# A minibinder against a bacterial nucleotidyltransferase

Target nucleotidyltransferase: MERSKVFLERLSDFSKSLASLDEALNLDLSKFNEIELDLVKNGQIQKFEYSIELYWKIIKTFLIEQHGIETVSPKSAIKEFFGVNLIDEEEYELLIQMIDDRNRLSHIYNELFFNEIYSRLVKYLSLMQKVIKKIQ

Starting minibinder, 69 residues: NIAEDFARRFRRLVRRANEAKFALEQAIDAGEETGEDSEAYQAYEAAQNAVFAFSDFVFDFVVERAERR

A model of the two together, with the target as the first chain:
């Protein structure tokens, strides 16, 4: 099974972004004062958003190259990924939830929405790690 | 102070990214070309990458200072 140079470059960029997010989520938060903690949590969220941007590009590249399927949005890419049986219904629903959460972060700031989404970051990290293994 | 400078720069970058995202969403809704080579997508990507780069800088700055204490 051959992978293109573009796919391998996108895989490398995505893997680095996930490692950065993983490291960030394992920080000992107790050593930060209130101002620092706010900056760290916002940074963790930005690393999450960046990883999602790279994640959907890799899925898009895979679908074009391995299945001849073009996609124009993160949700359409996830739908096609489900359609070729690479993820199950639970993974599909979680990935859609992840995209919805990412979109909510850019609309209206709400501390309750922020904290709710923040609490799910570890789960989303694990989800992205699990799914990327299917197309390496 | 430096925290206020960071906040002002961050808000400016986010505003530009939100404007680019809105333009991209309008193009999608209108059925226009919005693939990775499109002007709307590239403008969004560039603005978003600027936010990510600045956020990484601030994050690293805060973490390194805390580790040195």
């Amino acid at each position: 099974m051959e992978r293109s140079k573009v796919f391998l470059e996108r895989l490398s960029d995505f893997s680095k972004s996930l490692a950065s997010l993983d490291e960030a989520l394992n920080l000992d938060l107790s050593k930060f004062n209130e101002i620092e903690l706010d900056l760290v949590k916002n940074g963790q969220i930005q690393k999450f958003e960046y990883s999602i941007e790279l994640y959907w590009k890799i899925i898009k590249t895979f679908l074009i190259e391995q299945h001849g399927i073009e996609t124009v949005s993160p949700k359409s890419a996830i739908k096609e990924f489900f359609g070729v049986n690479l993820i199950d219904e639970e993974e599909y629903e979680l990935l859609i939830q992840m995209i919805d959460d990412r979109n909510r972060l850019s609309h209206i700031y709400n501390e309750l929405f922020f904290n709710e989404i923040y609490s799910r970051l570890v789960k989303y990290l694990s989800l992205m790690q699990k799914v990327i293994k299917k197309i390496q | 102070n430096i925290a206020e400078d960071f906040a002002r720069r961050f808000r400016r970058l986010v505003r530009r990214a939100n404007e680019a995202k809105f333009a991209l969403e309008q193009a999608i809704d209108a059925g226009e070309e919005t693939g990775e080579d499109s002007e709307a997508y590239q403008a969004y990507e560039a603005a978003q990458n600027a936010v990510f780069a600045f956020s990484d800088f601030v994050f690293d700055f805060v973490v390194e200072r805390a580790e040195r204490r």

The site lay mostly on target helices. In the starting design, the binder's second helix set V58, F59, V62, V63 and A66 against a largely nonpolar patch around target L27, F32, L39 and V40, while binder F52 rested on target E49 and Y50. Salt bridges flanked these contacts, and K21 on the binder's first helix reached target S106.

All structures and outcomes here were predicted computationally and have not been verified by experiment.

## Round 1

Replacing A with V at position 66, late in the second helix, left predicted stability about the same. Alanine touched target F32, and valine also reached target K31 and E36, but the extra contact brought no evident benefit. Alanine stayed.

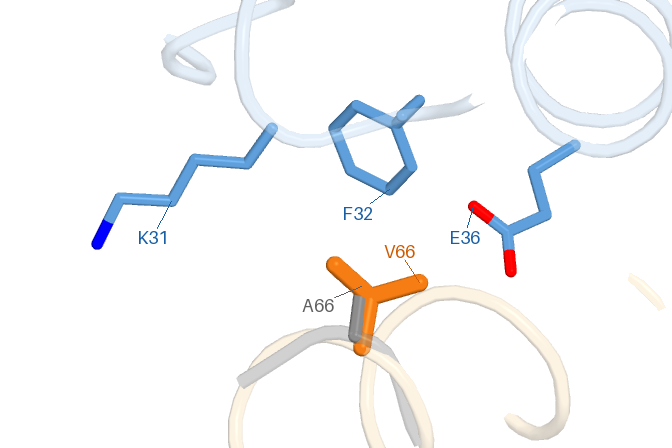
A to V at position 66, with the old side chain gray, the new one orange, and target K31, F32 and E36 blue. Dashes in these pictures mark polar contacts in a single prediction; only those that persist from model to model count as bonds in the text.

## Round 2

F to Y at position 52 and E to I at position 67 together made little predicted difference, and neither was kept. Tyrosine preserved the ring's packing against target E49 and Y50 and added a hydrogen bond to target R102. Isoleucine gave up a glancing contact with target K31.

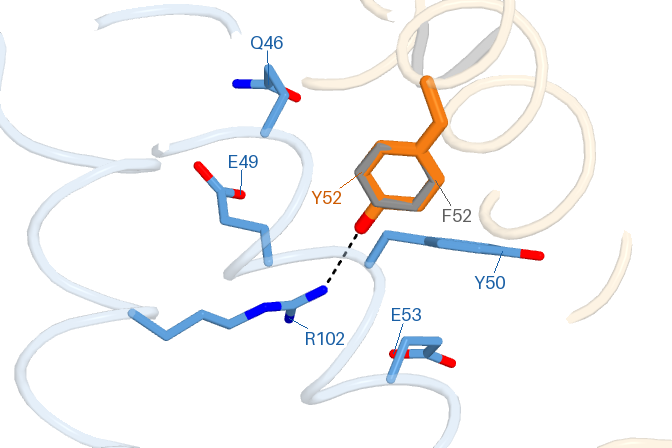
F to Y at position 52, beside target E49, Y50 and R102.

## Round 3

F to V at position 52 was predicted to destabilize the complex and was dropped. Valine retained target Y50 but lost E49, probably because it was too short to cover both. The salt bridge from binder E36 to target K60 also disappeared.

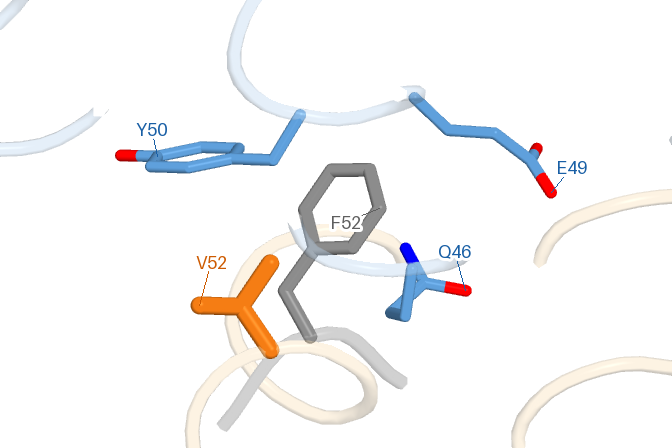
F to V at position 52, with target Q46, E49 and Y50.

## Round 4

For K to T at position 21 with R to I at position 69, the prediction was strong destabilization. Threonine lost the hydrogen bond to target S106. At the binder's tip, isoleucine could reproduce neither arginine's salt bridge to target E36 nor its hydrogen bond to the backbone of target K31. Either replacement could have been responsible, and both were discarded.

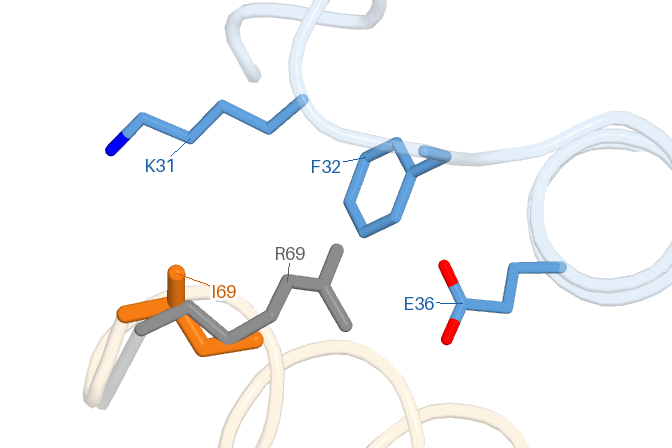
R to I at position 69, near target K31, F32 and E36.

## Round 5

E to R at position 67 was predicted to be roughly neutral and was not retained. Glutamate had only grazed target K31, and arginine found no lasting partner, suggesting that charge mattered little here.

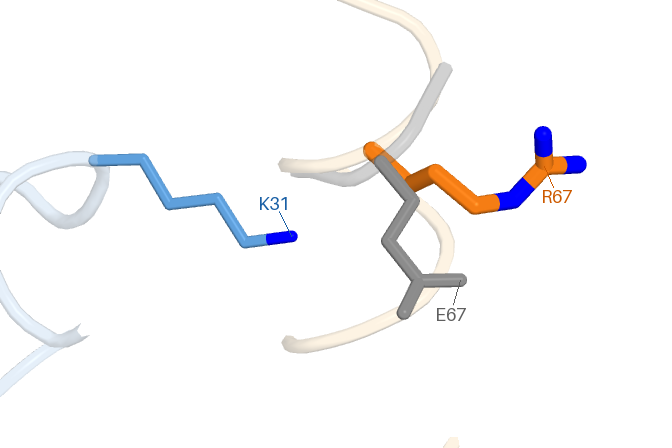
E to R at position 67, with target K31.

## Round 6

V to M at position 58, in the second helix, was predicted to stabilize the complex, giving a new best design so far. Both side chains lay against target L39, but the first helix now joined in: binder A3 and E4 met target I35, and binder F6 met L39. The longer, flexible methionine may have helped both helices settle on this nonpolar surface, although binder E36 lost its salt bridge to target R10.

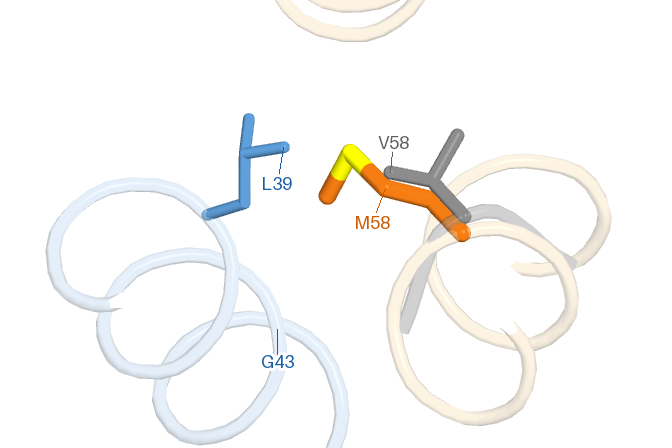
V to M at position 58, beside target L39 and G43.

## Round 7

With A to F at position 66, the complex was predicted to be less stable, so alanine remained. The ring touched target K31 as well as F32, but binder V63 lost F32 and binder R69 lost its hydrogen bond to the K31 backbone. The added bulk may have displaced these neighbours.

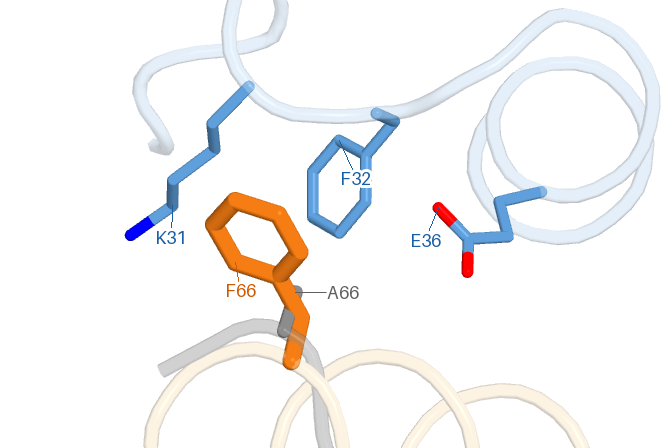
A to F at position 66, with target K31, F32 and E36.

## Round 8

F to D at position 52 was predicted to destabilize the complex and was set aside. Packing on target E49 and Y50 gave way to faint contact with Q46 and Y50, and salt bridges from binder E45 and E67 to target K57 and K31, respectively, were lost. A small carboxylate was probably a poor substitute for a ring beside the acidic E49.

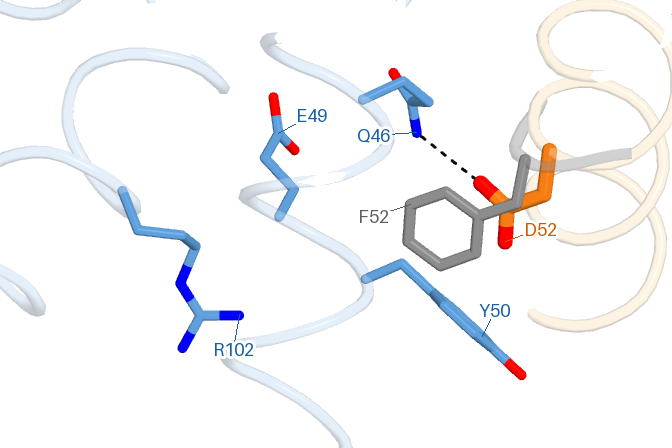
F to D at position 52, near target Q46, E49 and Y50.

## Round 9

Replacing A with Y at position 66 lowered predicted stability, and alanine again stayed. Like phenylalanine, tyrosine reached target K31 and F32 at the expense of the same binder V63 and R69 contacts. Despite a new hydrogen bond from binder Y41 to target E53, the result suggested limited room at position 66.

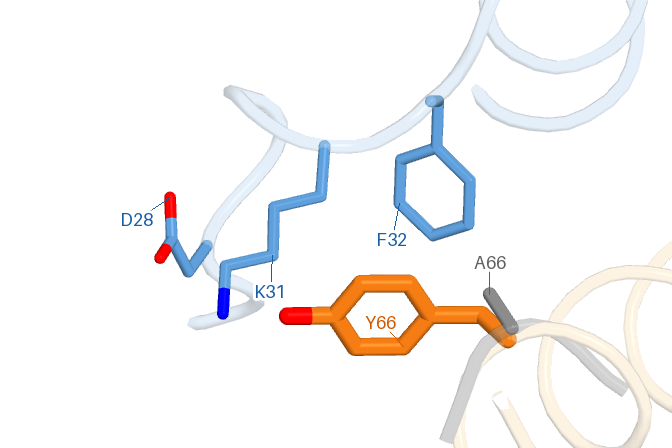
A to Y at position 66, with target D28, K31 and F32.

## Round 10

E to R at position 36, in a binder loop, and S to A at position 55 were together predicted to destabilize the complex greatly. Neither was kept. Arginine lost the salt bridge to target K60, whereas alanine still touched target Q46 as serine had. Binder A3 also lost target I35, K21 its hydrogen bond and E45 its salt bridge. Charge reversal was a plausible cause, but was not tested alone.

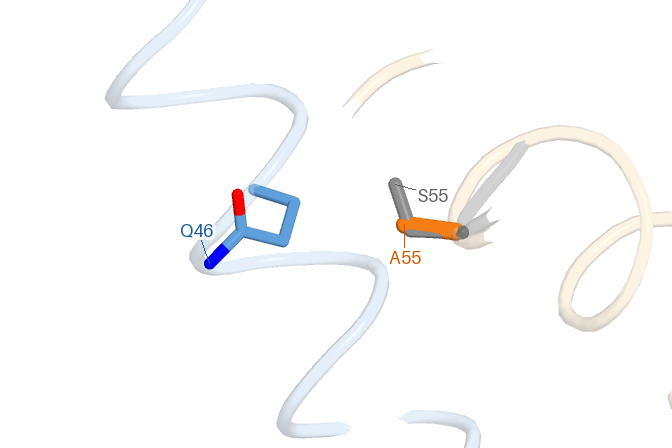
S to A at position 55, beside target Q46.

## Round 11

F to W at position 52 was predicted to stabilize the complex and joined M58 in the best design so far. Tryptophan kept target E49 and Y50, extended the packing to Q46 and E53, and formed a hydrogen bond with Q46. Its broad indole ring, which carries an NH donor, seemed well suited to this partly polar surface.

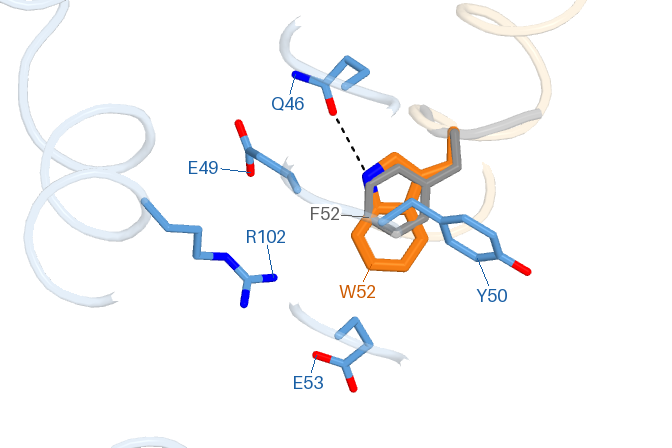
F to W at position 52, among target Q46, E49, Y50 and E53.

## Round 12

Predicted stability hardly changed with R to K at position 16, and arginine stayed. Neither side chain made lasting contact with the target from this first-helix position, and the charge was conserved.

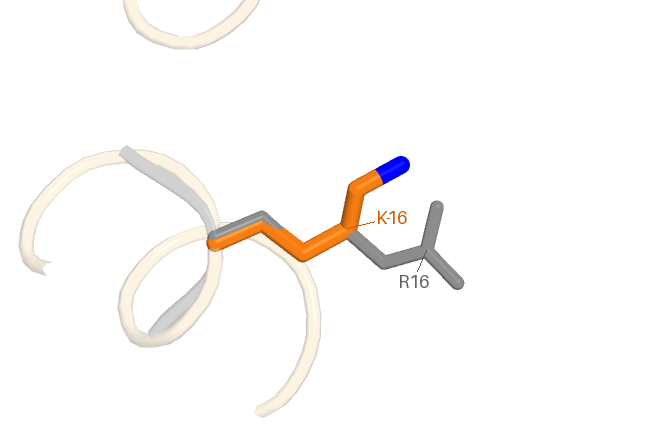
R to K at position 16, with no target residue close enough to be drawn.

## Round 13

A to W at position 3, combined with W to L at position 52, was predicted to destabilize the complex severely, and the pair was dropped. Binder W3 reached target L39 in addition to I35, but binder E4 and F6 lost their packing there. Leucine kept only target Y50. This echoed valine at position 52, although the two replacements' effects could not be separated.

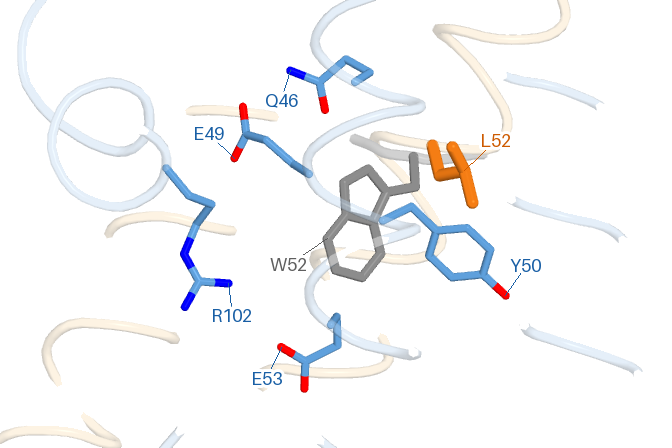
W to L at position 52, with target Q46, E49, Y50 and E53.

## Round 14

Destabilization was predicted for M to I at position 58, so methionine remained. Isoleucine still touched target L39, but the first-helix contacts gained in round 6 vanished. Branched near the backbone like valine, it apparently could not support the arrangement that methionine allowed.

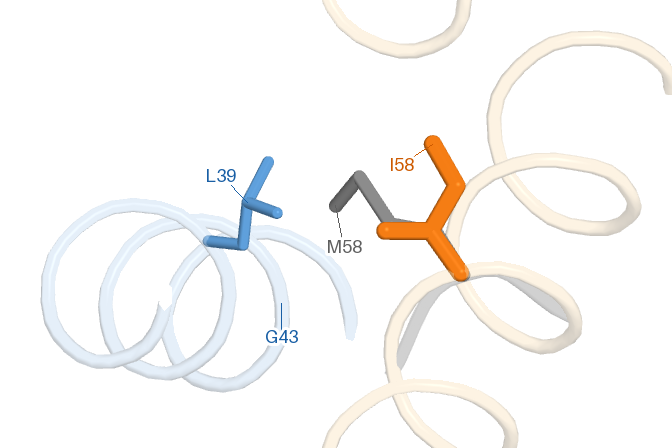
M to I at position 58, beside target L39 and G43.

## Round 15

M to S at position 58 and F to I at position 59 were jointly predicted to destabilize the complex sharply, and both were discarded. Serine lost target L39. Isoleucine held target G43 and K47 but no longer reached A24, L27 or V40. Binder W52 also lost its hydrogen bond to target Q46. New contacts elsewhere apparently could not offset shrinking two adjacent nonpolar side chains.

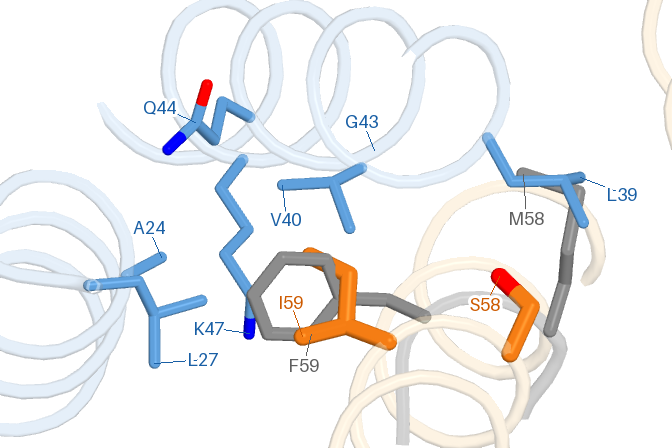
M to S at position 58 and F to I at position 59, with target A24, L27, L39, V40, G43 and K47.

## Round 16

A to L at position 3 and K to F at position 21, both in the first helix, were together predicted to stabilize the complex and were kept. Leucine added target L39 to alanine's contact with I35. Phenylalanine gave up the hydrogen bond to target S106 but lay against R102, N103, S106 and H107, and removed a positive charge near R102. Elsewhere, binder Y41, Y44 and W52 gained contacts while F6 and V63 lost some. Broader packing and less repulsion may both have helped, but neither replacement was tested alone.

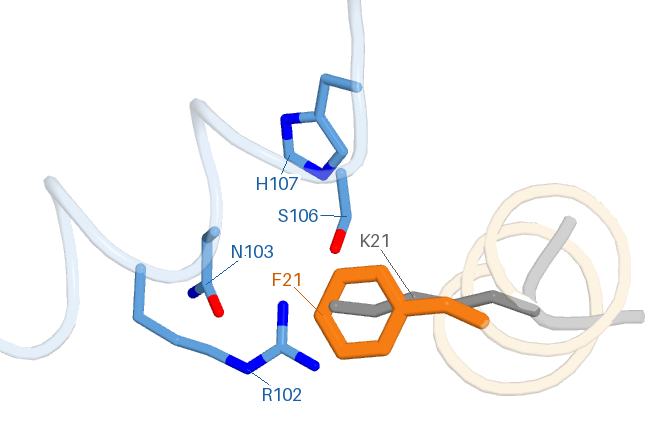
K to F at position 21, with target R102, N103, S106 and H107.

## The final design

The best design overall came from round 16: NILEDFARRFRRLVRRANEAFFALEQAIDAGEETGEDSEAYQAYEAAQNAVWAFSDFMFDFVVERAERR

It carried L3, F21, W52 and M58, and its confidently modelled complex was predicted to be far more stable than the starting one.

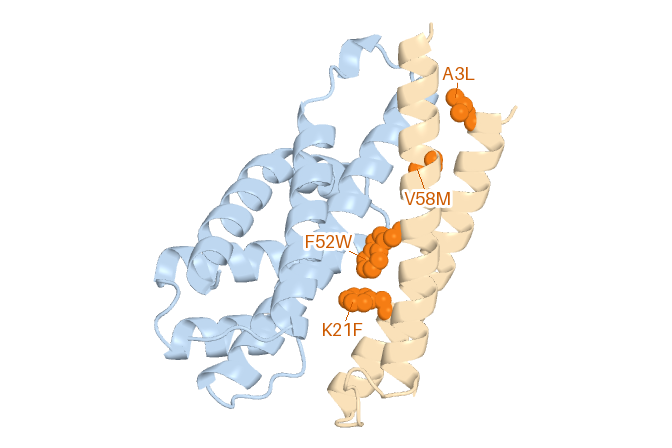
The final complex, with the target pale blue, the binder pale orange and side chains that differ from the start as orange spheres.

## What this target wants from a binder

The predictions favored a large aromatic at binder position 52, preferably tryptophan, against target Q46, E49, Y50 and E53, and flexible methionine at position 58 against target L39. Single replacements supported both choices. Leucine at position 3 and phenylalanine at position 21 were favored as a pair, covering target I35 and L39 and the stretch from R102 to H107.

The favored design also kept F59 on the nonpolar patch, and binder E36 and R69 in salt bridges, although these were only ever replaced alongside other residues. Positions 16 and 67 seemed indifferent to the replacements tried.

The predictions argued against smaller aliphatic or acidic side chains at position 52, short or β-branched ones at position 58, and aromatic rings at position 66, where a small residue left the neighbouring contacts intact.